# Reading a Nanobody Interface on a RelE/StbE-Family Toxin, Mutant by Mutant

The target is a type II toxin-antitoxin system mRNA interferase toxin of the RelE/StbE family, from Bdellovibrionales.

Target sequence, numbered sequentially: MTQIRNTKKCKKRFKKDIERGLFSREDLIVLKLWAKEMEEFGPKYIEDSYEWRDHALERQWQGYRASCFSTSGRIIYKIIDEKTVEICEVERITPDHDYKK

Starting nanobody, also numbered sequentially: QVQLVESGGGLVQAGGSLTLSCVASGRTFSILAMGWFRQAPGKEREFVAAIIIILDSTNYADSVKGRFTISRDDAKNTVYLQMNSLKPEETAVYYCAASDGVDGPTSPEGYGYWGQGTQVTVSS

Backbone model:
């Protein structure tokens, strides 16, 4: 029902962060679960799940949401309605809280 | 407790194309990377291509960039290697590999699960 789409910037940063060893194995398994749940059940399900600690962002990130895949790790995305398809556009996957800079 | 089965190998003329498939079964949710390696007679196993399951991040050996494409079908737990413009020196046994980590995706040591291999022969 929901399609996940990743920005070019997100893909580049994620590949670089993996090469630098910034994600644990557990982080990556949890990210796989997040993607599966988003695709199968959609953003409302993610928002309502206590385990994701999903929340709206403010200021320069207005219109985006973050889900927590670890104590410090965040996946930052926005939802785009395209006629018959809901798009989850992932803007950033950060292994720590530094996305606010 | 992951099993990998390759298929799609065979004989092809130089310049031709082949698609290899690798089906994973067992406890596949823990798999974070899959790759293709090849081994010609008398040579060490060498890296060909890898895909990291999250965001389908790919890595290719320089010798195959632009000619080979790794992809996956999540629903089938299958990884593909599309090989175009094949050269005789690419004759080898091609192995599928899988890892429950993402460090060292171009190194055989980074992979804990291996298939039996499929022979690819490229004739002149």
């Amino acid at each position: 029902m929901t399609q996940i789409r990743n920005t070019k910037k997100c893909k580049k940063r994620f590949k670089k962060d993996i090469e630098r060893g910034l994600f644990s194995r557990e982080d990556l398994i949890v990210l796989k679960l997040w993607a599966k749940e988003m695709e199968e059940f959609g953003p409302k399900y993610i928002e309502d799940s206590y385990e994701w600690r999903d929340h709206a962002l403010e200021r320069q990130w207005q219109g985006y949401r973050a889900s927590c895949f670890s104590t410090s790790g965040r996946i930052i995305y926005k939802i785009i309605d395209e006629k018959t398809v809901e798009i989850c556009e992932v803007e950033r996957i950060t292994p720590d809280h530094d996305y606010k800079k | 407790q992951v099993q990998l089965v390759e298929s799609g190998g065979g004989l092809v003329q130089a310049g031709g194309s082949l698609t290899l498939s690798c089906v994973a079964s067992g406890r596949t949710f823990s798999i974070l990377a899959m790759g293709w390696f090849r081994q010609a007679p008398g040579k060490e196993r060498e890296f060909v291509a890898a895909i990291i399951i999250i965001l389908d991040s790919t890595n290719y050996a320089d010798s195959v960039k632009g000619r080979f494409t790794i992809s996956r079908d999540d629903a089938k737990n299958t990884v593909y290697l599309q090989m175009n413009s094949l050269k005789p020196e690419e004759t080898a046994v091609y192995y599928c590999a899988a890892s429950d980590g993402v460090d060292g995706p171009t190194s055989p040591e980074g992979y804990g699960y291996w298939g039996q291999g499929t022979q690819v022969t490229v004739s002149s």

Every structure and every effect described here is computed by a model; none has been measured in an experiment.

## 1. Position 55

Problem: The first template is the starting nanobody. Its L55, in CDR2, lies against the target's N6, F14 and I93. The mutation is L to S at position 55. Would this mutant hurt the binder's grip on the target?

Solution: No, it is predicted to improve it, and the mutant becomes the template. Yet S55 is small and polar, and it keeps only the contact with the target's F14. Nearby, the binder's S57 now rests on the target's K15. That is a modest gain against a visible loss, so the contacts do not really explain the result.

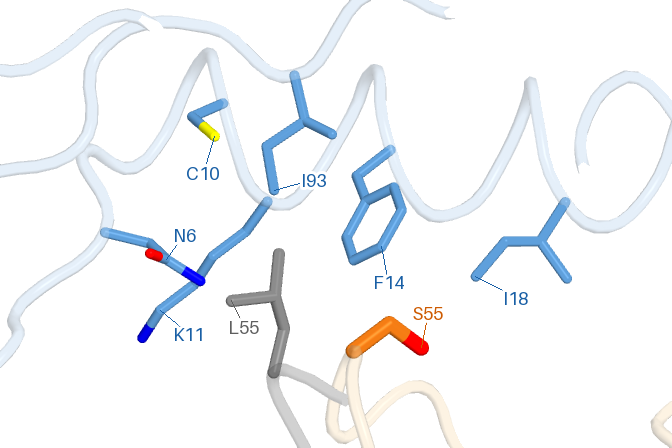
Close-up of L to S at position 55, with the old side chain gray, the new one orange and the target's residues, including N6, F14 and I93, blue. These views use one predicted model apiece and draw its polar contacts as dashes; some don't hold up in repeat predictions, and the text doesn't count them.

## 2. Positions 31, 53, 55 and 100

Problem: Four mutations come together: I to V at position 31 in CDR1, I to T at 53 and S to F at 55 in CDR2, and D to T at 100 in CDR3. Could I trouble you to assess whether they make a better or a worse binder?

Solution: A better binder, by prediction, and the new template. F55 now reaches the target's I4, N6, F14, A35, I75 and I93, where S55 met only F14. T53 gains a hydrogen bond to the target's K32, which I53 merely grazed, and V31 keeps its backbone hydrogen bond to that same lysine. Against this, D100 had a salt bridge and a backbone hydrogen bond with the target's R25, and T100 only brushes it. The large aromatic ring in a mostly greasy pocket is a likely contributor, but the four mutations cannot be separated.

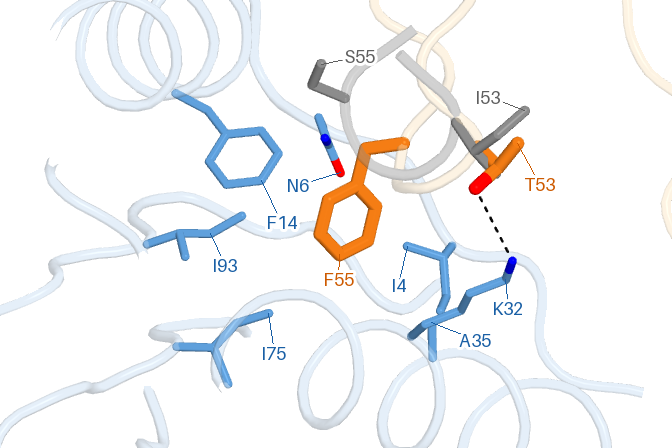
Close-up of S to F at position 55 and I to T at position 53, with the target's I4, F14, K32, I75 and I93 among the residues drawn.

## 3. Positions 29, 52, 53 and 100

Problem: The mutations are F to S at position 29 in CDR1, I to Q at 52 and T to R at 53 in CDR2, and T to D at 100 in CDR3. Does this mutant leave binding intact?

Solution: No, it is predicted to impair binding severely, so the template stays. In the template, F29 covers the target's K32 and L33 and makes a backbone hydrogen bond to K32, while T53 also hydrogen-bonds to K32. In the mutant, the model finds no dependable placement on the target, so no new contacts can be read. R53 would bring positive charge to a lysine, and S29 gives up an aromatic ring; either may matter, but the group cannot be untangled.

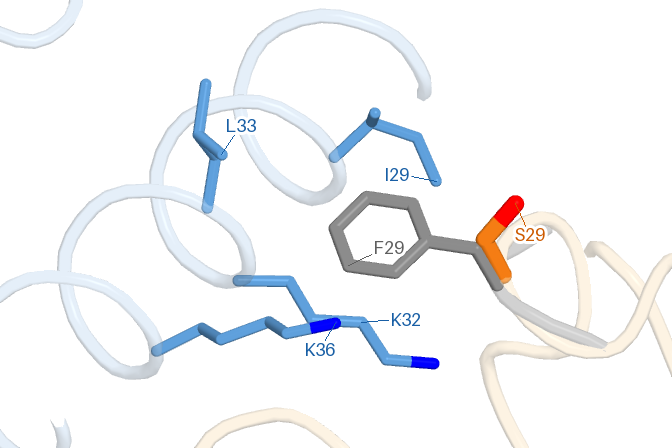
Close-up of F to S at position 29, the mutant laid onto the earlier design's pose, near the target's I29, K32, L33 and K36.

## 4. Positions 32, 55, 58 and 59

Problem: The mutations are L to F at position 32 in CDR1, with F to M at 55, T to L at 58 and N to R at 59, all in CDR2. Does this mutant reduce the binder's affinity for the target?

Solution: Yes, the predicted affinity drops sharply, and the template is kept. There, L32 nestles against the target's R25, L28 and I29, F55 fills its broad pocket, and T58 makes a backbone hydrogen bond to K15. N59 only skims K15. The mutant's pose is too uncertain to show what replaces these contacts. One possible factor is that R59 sets a positive charge near the target's K15, though any of the four could be responsible.

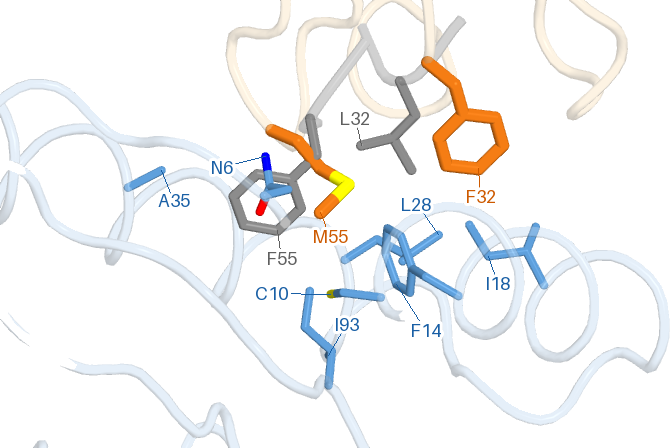
Close-up of F to M at position 55 and L to F at position 32, with the target's N6, F14, L28 and I93 among the residues drawn.

## 5. Position 32

Problem: A single mutation this time: L to E at position 32, in CDR1. Would it hurt the binder's grip on the target?

Solution: Yes, it is predicted to weaken binding greatly, and the template stands. L32 touches the target's R25, L28 and I29. One might hope that E32 would pair with R25, but the model no longer settles on a way of docking. The probable reason is that a charged side chain is poorly suited to the greasy L28 and I29. With only one mutation, the loss belongs to this position.

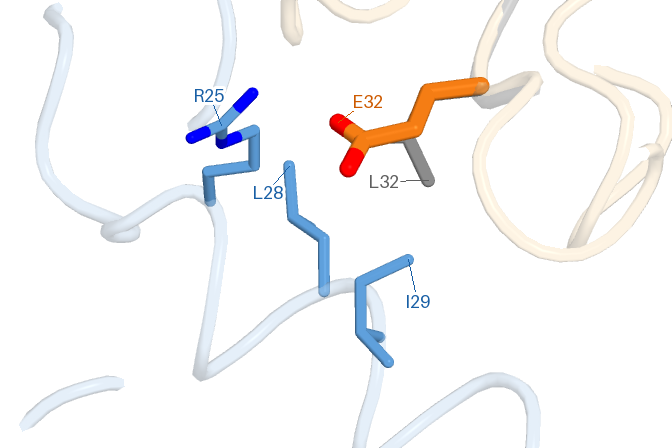
Close-up of L to E at position 32, the mutant laid onto the earlier design's pose, beside the target's R25, L28 and I29.

## 6. Positions 31, 53, 54 and 55

Problem: The mutations are V to T at position 31 in CDR1, and T to A at 53, I to L at 54 and F to L at 55 in CDR2. Could I trouble you to assess whether this is a better or a worse binder?

Solution: A far worse binder, by prediction; the template is unchanged. In it, T53 hydrogen-bonds to the target's K32, I54 sits against F14, L28 and K32, and F55 occupies the wide pocket around F14 and I93. The mutant yields no trustworthy arrangement. A53 cannot make a side-chain hydrogen bond and L55 has no ring, so both are suspects, but neither is isolated.

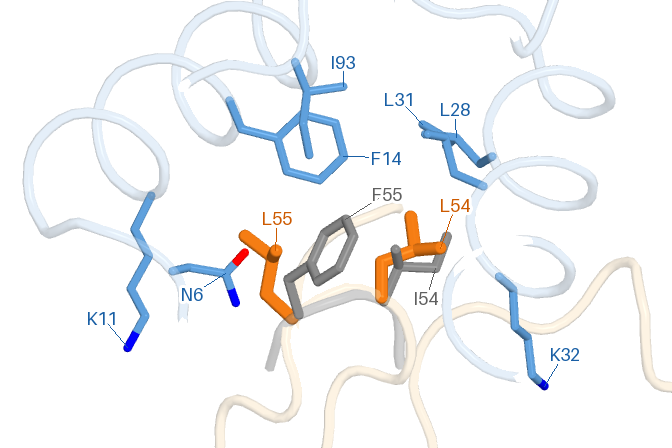
Close-up of F to L at position 55 and I to L at position 54, with the target's F14, L28, K32 and I93 among the residues drawn.

## 7. Positions 32 and 102

Problem: Two mutations exchange one greasy side chain for another: L to M at position 32 in CDR1, and V to L at position 102 in CDR3. Does this mutant leave binding intact?

Solution: No, the model expects a severe loss, and the template remains. L32 contacts the target's R25, L28 and I29, while V102 contacts I18 and L28, so the two meet at L28. The mutant has no reliable pose to compare. Since greasiness is preserved, size or shape is the likelier issue, but which mutation does the harm is unknown.

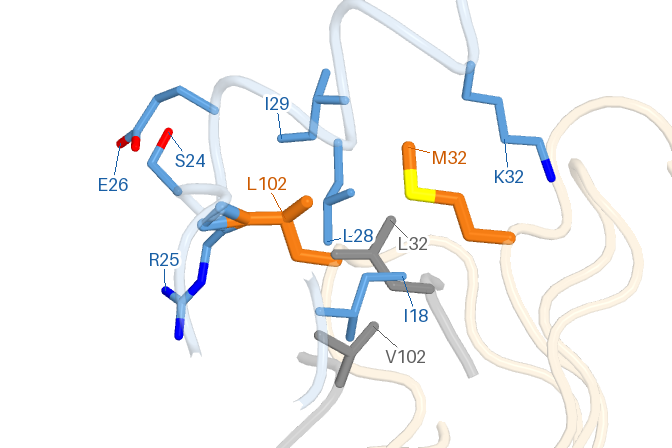
Close-up of L to M at position 32 and V to L at position 102, with the target's I18, R25, L28 and I29 among the residues drawn.

## 8. Positions 29, 32, 54 and 57

Problem: The mutations are F to M at position 29 and L to T at position 32 in CDR1, with I to L at 54 and S to K at 57 in CDR2. Does this mutant reduce the binder's affinity for the target?

Solution: Yes, predicted affinity falls steeply, so the template holds. F29 there leans on the target's K32 and L33, L32 on R25, L28 and I29, and I54 on F14, L28 and K32; S57 lightly touches K15. None of this can be traced in the mutant, whose docking is unresolved. T32 is more polar than the greasy surface it faces, and K57 would approach a lysine, so several causes are plausible at once.

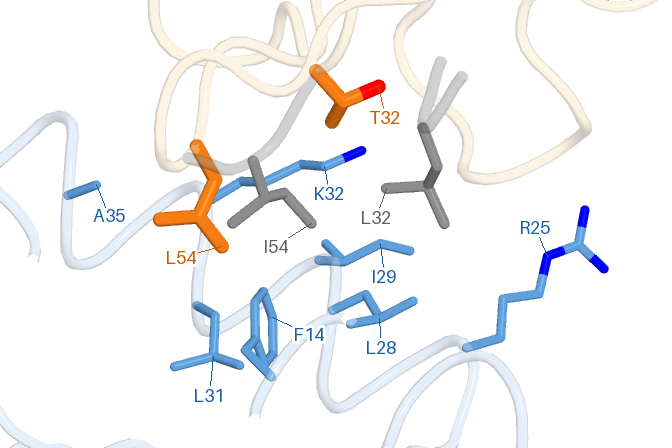
Close-up of I to L at position 54 and L to T at position 32, with the target's F14, R25, L28 and I29 among the residues drawn.

## 9. Positions 31 and 54

Problem: The mutations are V to L at position 31 in CDR1 and I to M at position 54 in CDR2. Would this mutant hurt the binder's grip on the target?

Solution: Yes, it is predicted to weaken binding drastically, and the template carries on. V31 supplies a backbone hydrogen bond to the target's K32, and I54 lies against F14, L28 and K32. The mutant loses any well-defined pose. Both new side chains are still greasy, so a poorer fit of shape is a reasonable guess, with the blame unassigned between them.

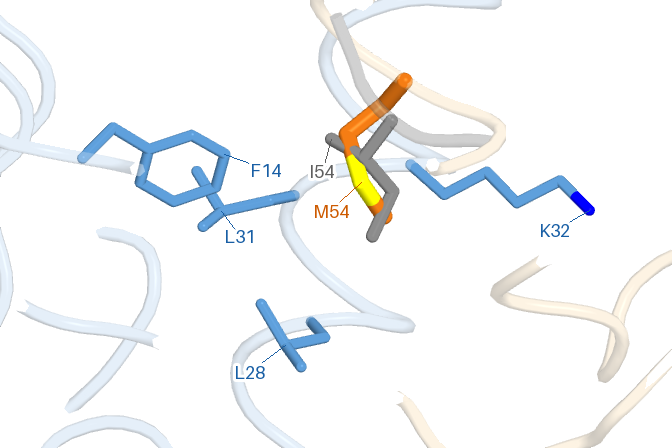
Close-up of I to M at position 54, near the target's F14, L28, L31 and K32.

## 10. Position 32

Problem: The single mutation is L to D at position 32, in CDR1. Could I trouble you to assess whether it gives a better or a worse binder?

Solution: A much worse binder, by prediction, and the template is retained. L32's contacts with the target's R25, L28 and I29 are again the ones at stake, and again the model cannot place the mutant with any assurance. D32 is shorter than glutamate but equally charged, which suggests that the charge beside L28 and I29 costs more than any attraction to R25 returns.

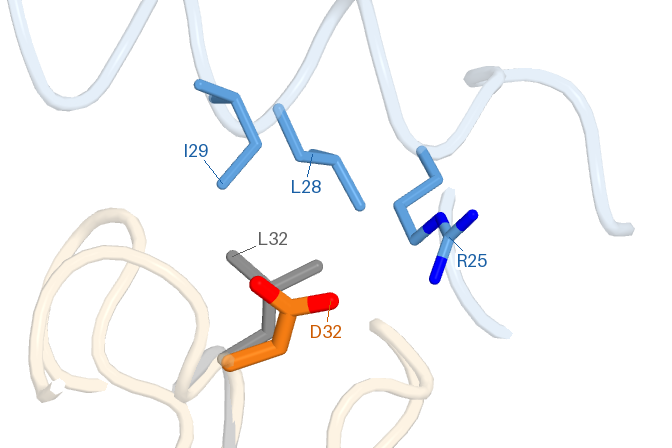
Close-up of L to D at position 32, the mutant laid onto the earlier design's pose, beside the target's R25, L28 and I29.

## 11. Position 55

Problem: The single mutation is F to I at position 55, in CDR2. Does it leave binding intact?

Solution: No, it is predicted to impair binding, though less severely than the other losses so far; the template stays. F55 spans the target's I4, N6, F14, A35, I75 and I93. I55 retains N6 and F14, picks up C10 and K11, and misses the rest. The hydrogen bond from T53 to the target's K32 also disappears. Isoleucine is greasy but smaller and has no ring, which probably explains the narrower coverage.

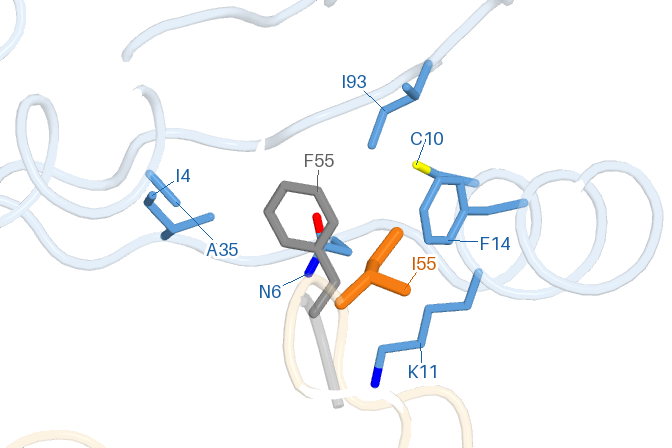
Close-up of F to I at position 55, with the target's I4, N6, C10, K11 and F14 among the residues drawn.

## 12. Positions 30, 52, 54 and 55

Problem: The mutations are S to T at position 30 in CDR1, and I to L at 52, I to L at 54 and F to Y at 55 in CDR2. Does this mutant reduce the binder's affinity for the target?

Solution: Yes, the predicted drop is large, and the template is kept. S30 and I52 have only slight contact with the target's I29 and I18, whereas I54 and F55 are heavily engaged. The mutant offers no credible pose. Y55 keeps the ring but adds a polar hydroxyl, which may not suit a largely greasy pocket; the three companion mutations leave that unproven.

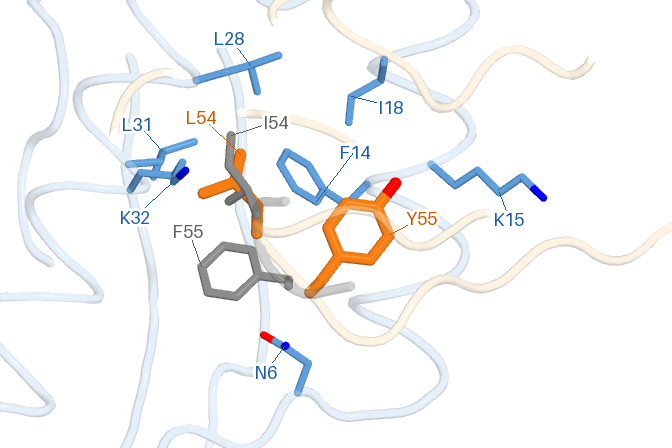
Close-up of F to Y at position 55 and I to L at position 54, with the target's N6, F14, L28 and K32 among the residues drawn.

## 13. Positions 30 and 101

Problem: The mutations are S to A at position 30 in CDR1 and G to N at position 101 in CDR3. Would this mutant hurt the binder's grip on the target?

Solution: No, it is predicted to improve it, and the mutant becomes the template. The contacts give little reason why. A30 grazes the target's I29 just as S30 did, and position 101 has no lasting contact either way. Elsewhere, I54 exchanges the target's L28 for L31, and F55 lets go of A35. The gain is therefore unexplained.

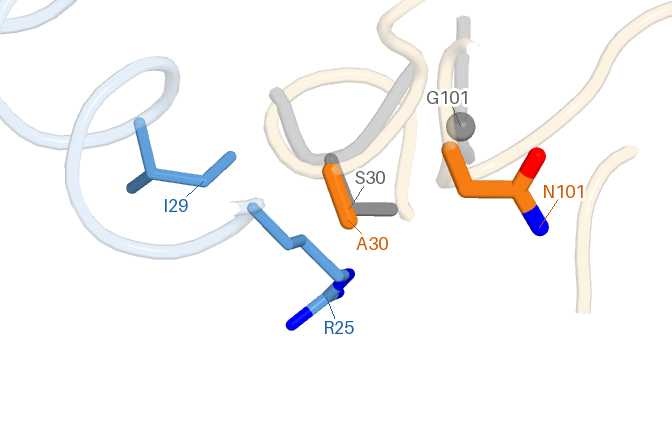
Close-up of S to A at position 30 and G to N at position 101, with the target's R25 and I29.

## 14. Positions 31, 53, 55 and 100

Problem: The mutations are V to I at position 31 in CDR1, T to I at 53 and F to L at 55 in CDR2, and T to D at 100 in CDR3. Could I trouble you to assess whether this is a better or a worse binder?

Solution: A far worse binder, by prediction; the template is unchanged. Here the contacts can be followed. I31 and D100 preserve the backbone hydrogen bonds to the target's K32 and R25. But I53 only skims K32, where T53 hydrogen-bonds to it, and L55 loses I75. L32 also loses R25, and I54 loses K32 while regaining L28. A greasy side chain cannot replace threonine's hydrogen bond, a plausible part of the decline, though not an isolated one.

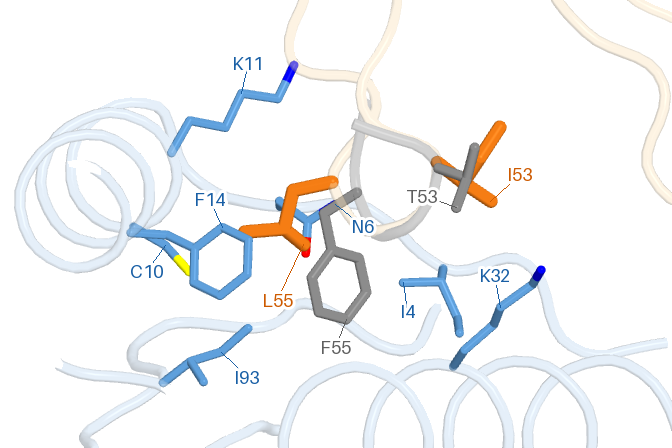
Close-up of F to L at position 55 and T to I at position 53, with the target's N6, F14, K32 and I93 among the residues drawn.

## 15. Position 57

Problem: The single mutation is S to I at position 57, in CDR2. Does it leave binding intact?

Solution: Yes, and it is predicted to improve it, so this mutant is the new template. S57 scarcely meets the target's K15, whereas I57 settles against K11, F14 and K15. A larger, greasy side chain can cover F14 and the carbon-rich stretches of the two lysines, which likely accounts for the gain. As the only mutation, it earns the credit.

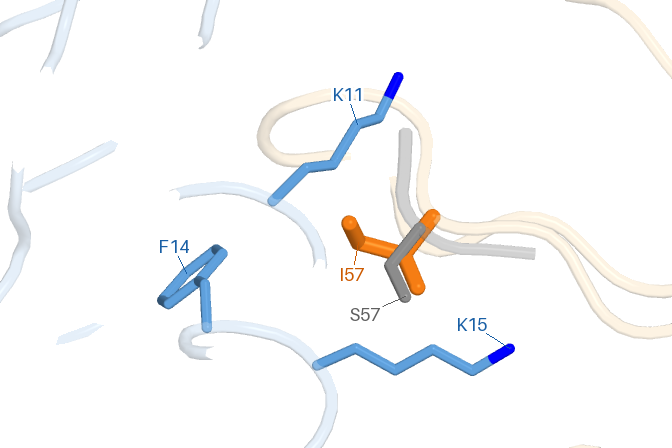
Close-up of S to I at position 57, against the target's K11, F14 and K15.

## 16. Position 58

Problem: The single mutation is T to K at position 58, in CDR2. Does it reduce the binder's affinity for the target?

Solution: No, predicted affinity holds about steady, and the template is not replaced. T58 makes a backbone hydrogen bond to the target's K15, and K58 makes the same one. Because that bond comes from the backbone, the change of side chain probably matters little here.

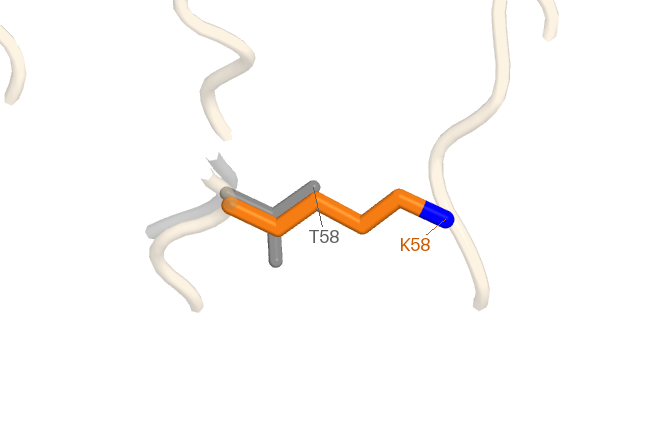
Close-up of T to K at position 58, where no target residue is close enough to be drawn.

## 17. Positions 53 and 55

Problem: Two mutations in CDR2: T to L at position 53 and F to L at position 55. Would this mutant hurt the binder's grip on the target?

Solution: Yes, it is predicted to weaken binding greatly, and the template stays. L53 merely skirts the target's K32, losing T53's hydrogen bond. L55 keeps N6, F14 and I93 and adds V90, but gives up A35 and I75. T58's backbone hydrogen bond to K15 vanishes as well, while T28 gains one to K32. Losing a polar partner for K32 and an aromatic ring together is a likely cause, in unknown proportions.

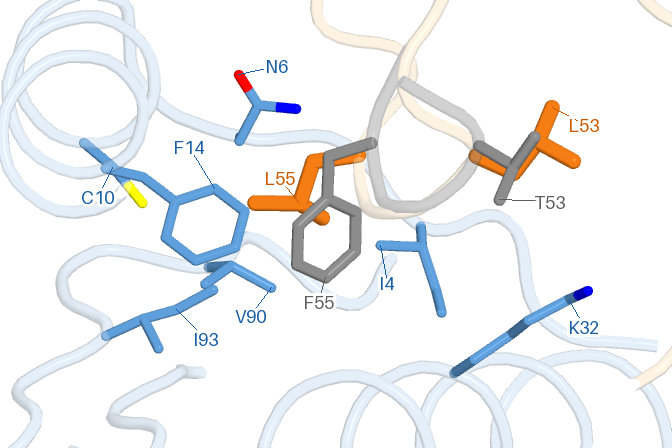
Close-up of F to L at position 55 and T to L at position 53, with the target's F14, K32, V90 and I93 among the residues drawn.

## 18. Positions 32 and 56

Problem: The mutations are L to R at position 32 in CDR1 and D to F at position 56 in CDR2. Could I trouble you to assess whether this is a better or a worse binder?

Solution: A far worse binder, by prediction, and the template remains. L32 touches the target's R25, L28 and I29; D56 comes only marginally near K11. The mutant's placement is unresolved. R32 would put a positive charge beside the target's own R25, a probable source of trouble, though D56's replacement may share in it.

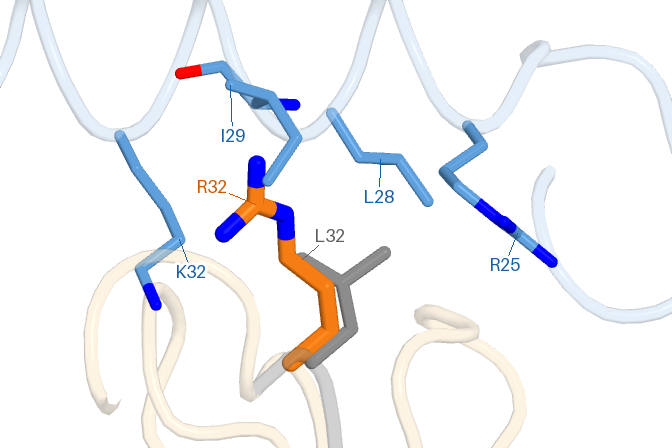
Close-up of L to R at position 32, the mutant laid onto the earlier design's pose, near the target's R25, L28, I29 and K32.

## 19. Positions 52, 104, 106 and 110

Problem: The mutations are I to V at position 52 in CDR2, and G to R at 104, T to S at 106 and G to K at 110 in CDR3. Does this mutant leave binding intact?

Solution: Yes, and it is predicted to improve it, so it becomes the template. The contacts do not show why. V52, one carbon smaller, touches the target's I18 more lightly than I52 did, and the three CDR3 positions have no steady contact before or after. The gain belongs to the group.

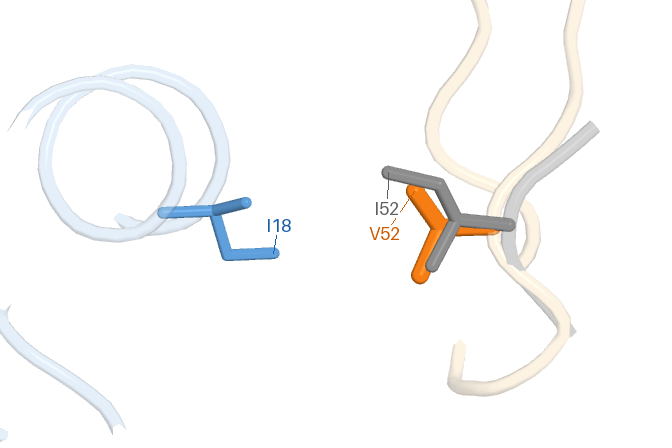
Close-up of I to V at position 52, near the target's I18.

## The resulting design

Mutant 19 is the overall best, predicted to be far better than the starting nanobody, with a confidently modelled interface.

Final sequence: QVQLVESGGGLVQAGGSLTLSCVASGRTFAVLAMGWFRQAPGKEREFVAAIVTIFDITNYADSVKGRFTISRDDAKNTVYLQMNSLKPEETAVYYCAASTNVDRPSSPEKYGYWGQGTQVTVSS

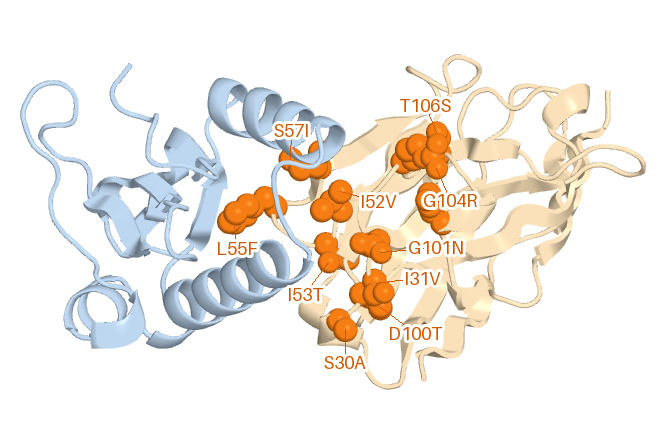
The whole final complex, with the target pale blue, the binder pale orange and the side chains that differ from the start shown as orange spheres.

## What this target wants from a binder

The predictions favor a greasy CDR1 and CDR2 surface with a few well-placed polar contacts. Position 32 carries the clearest warning: leucine suits the target's L28 and I29, and either acid alone is predicted to ruin binding, despite R25 nearby. Arginine, threonine, methionine and phenylalanine also fail there, but only in company.

Position 55 favors phenylalanine, which spreads over the target's F14, I75 and I93. Isoleucine alone is predicted to be worse, and leucine, methionine and tyrosine appear only in failing groups. Serine's predicted advantage over the original leucine shows that contacts do not tell everything. Position 57 favors a greasy isoleucine over F14 and its neighboring lysines.

Position 53 seems to want threonine, for its hydrogen bond to the target's K32, and position 54 seems to want isoleucine; every replacement of either in the improved templates fails, though always alongside others. F29 and V102 are likewise best left alone, with the same doubt. At positions 31, 58 and 100, the backbone hydrogen bonds to K32, K15 and R25 deserve protection. Lysine at 58 is tolerated, and losing the original salt bridge from D100 did not prevent a predicted gain.

What to avoid, then, is charge at position 32, a smaller side chain in place of F55, and added positive charge facing the target's K15, R25 and K32, the last a caution drawn from grouped mutations only. The gains involving positions 30, 52, 101, 104, 106 and 110 are worth keeping as groups, without a contact-based rule to carry elsewhere.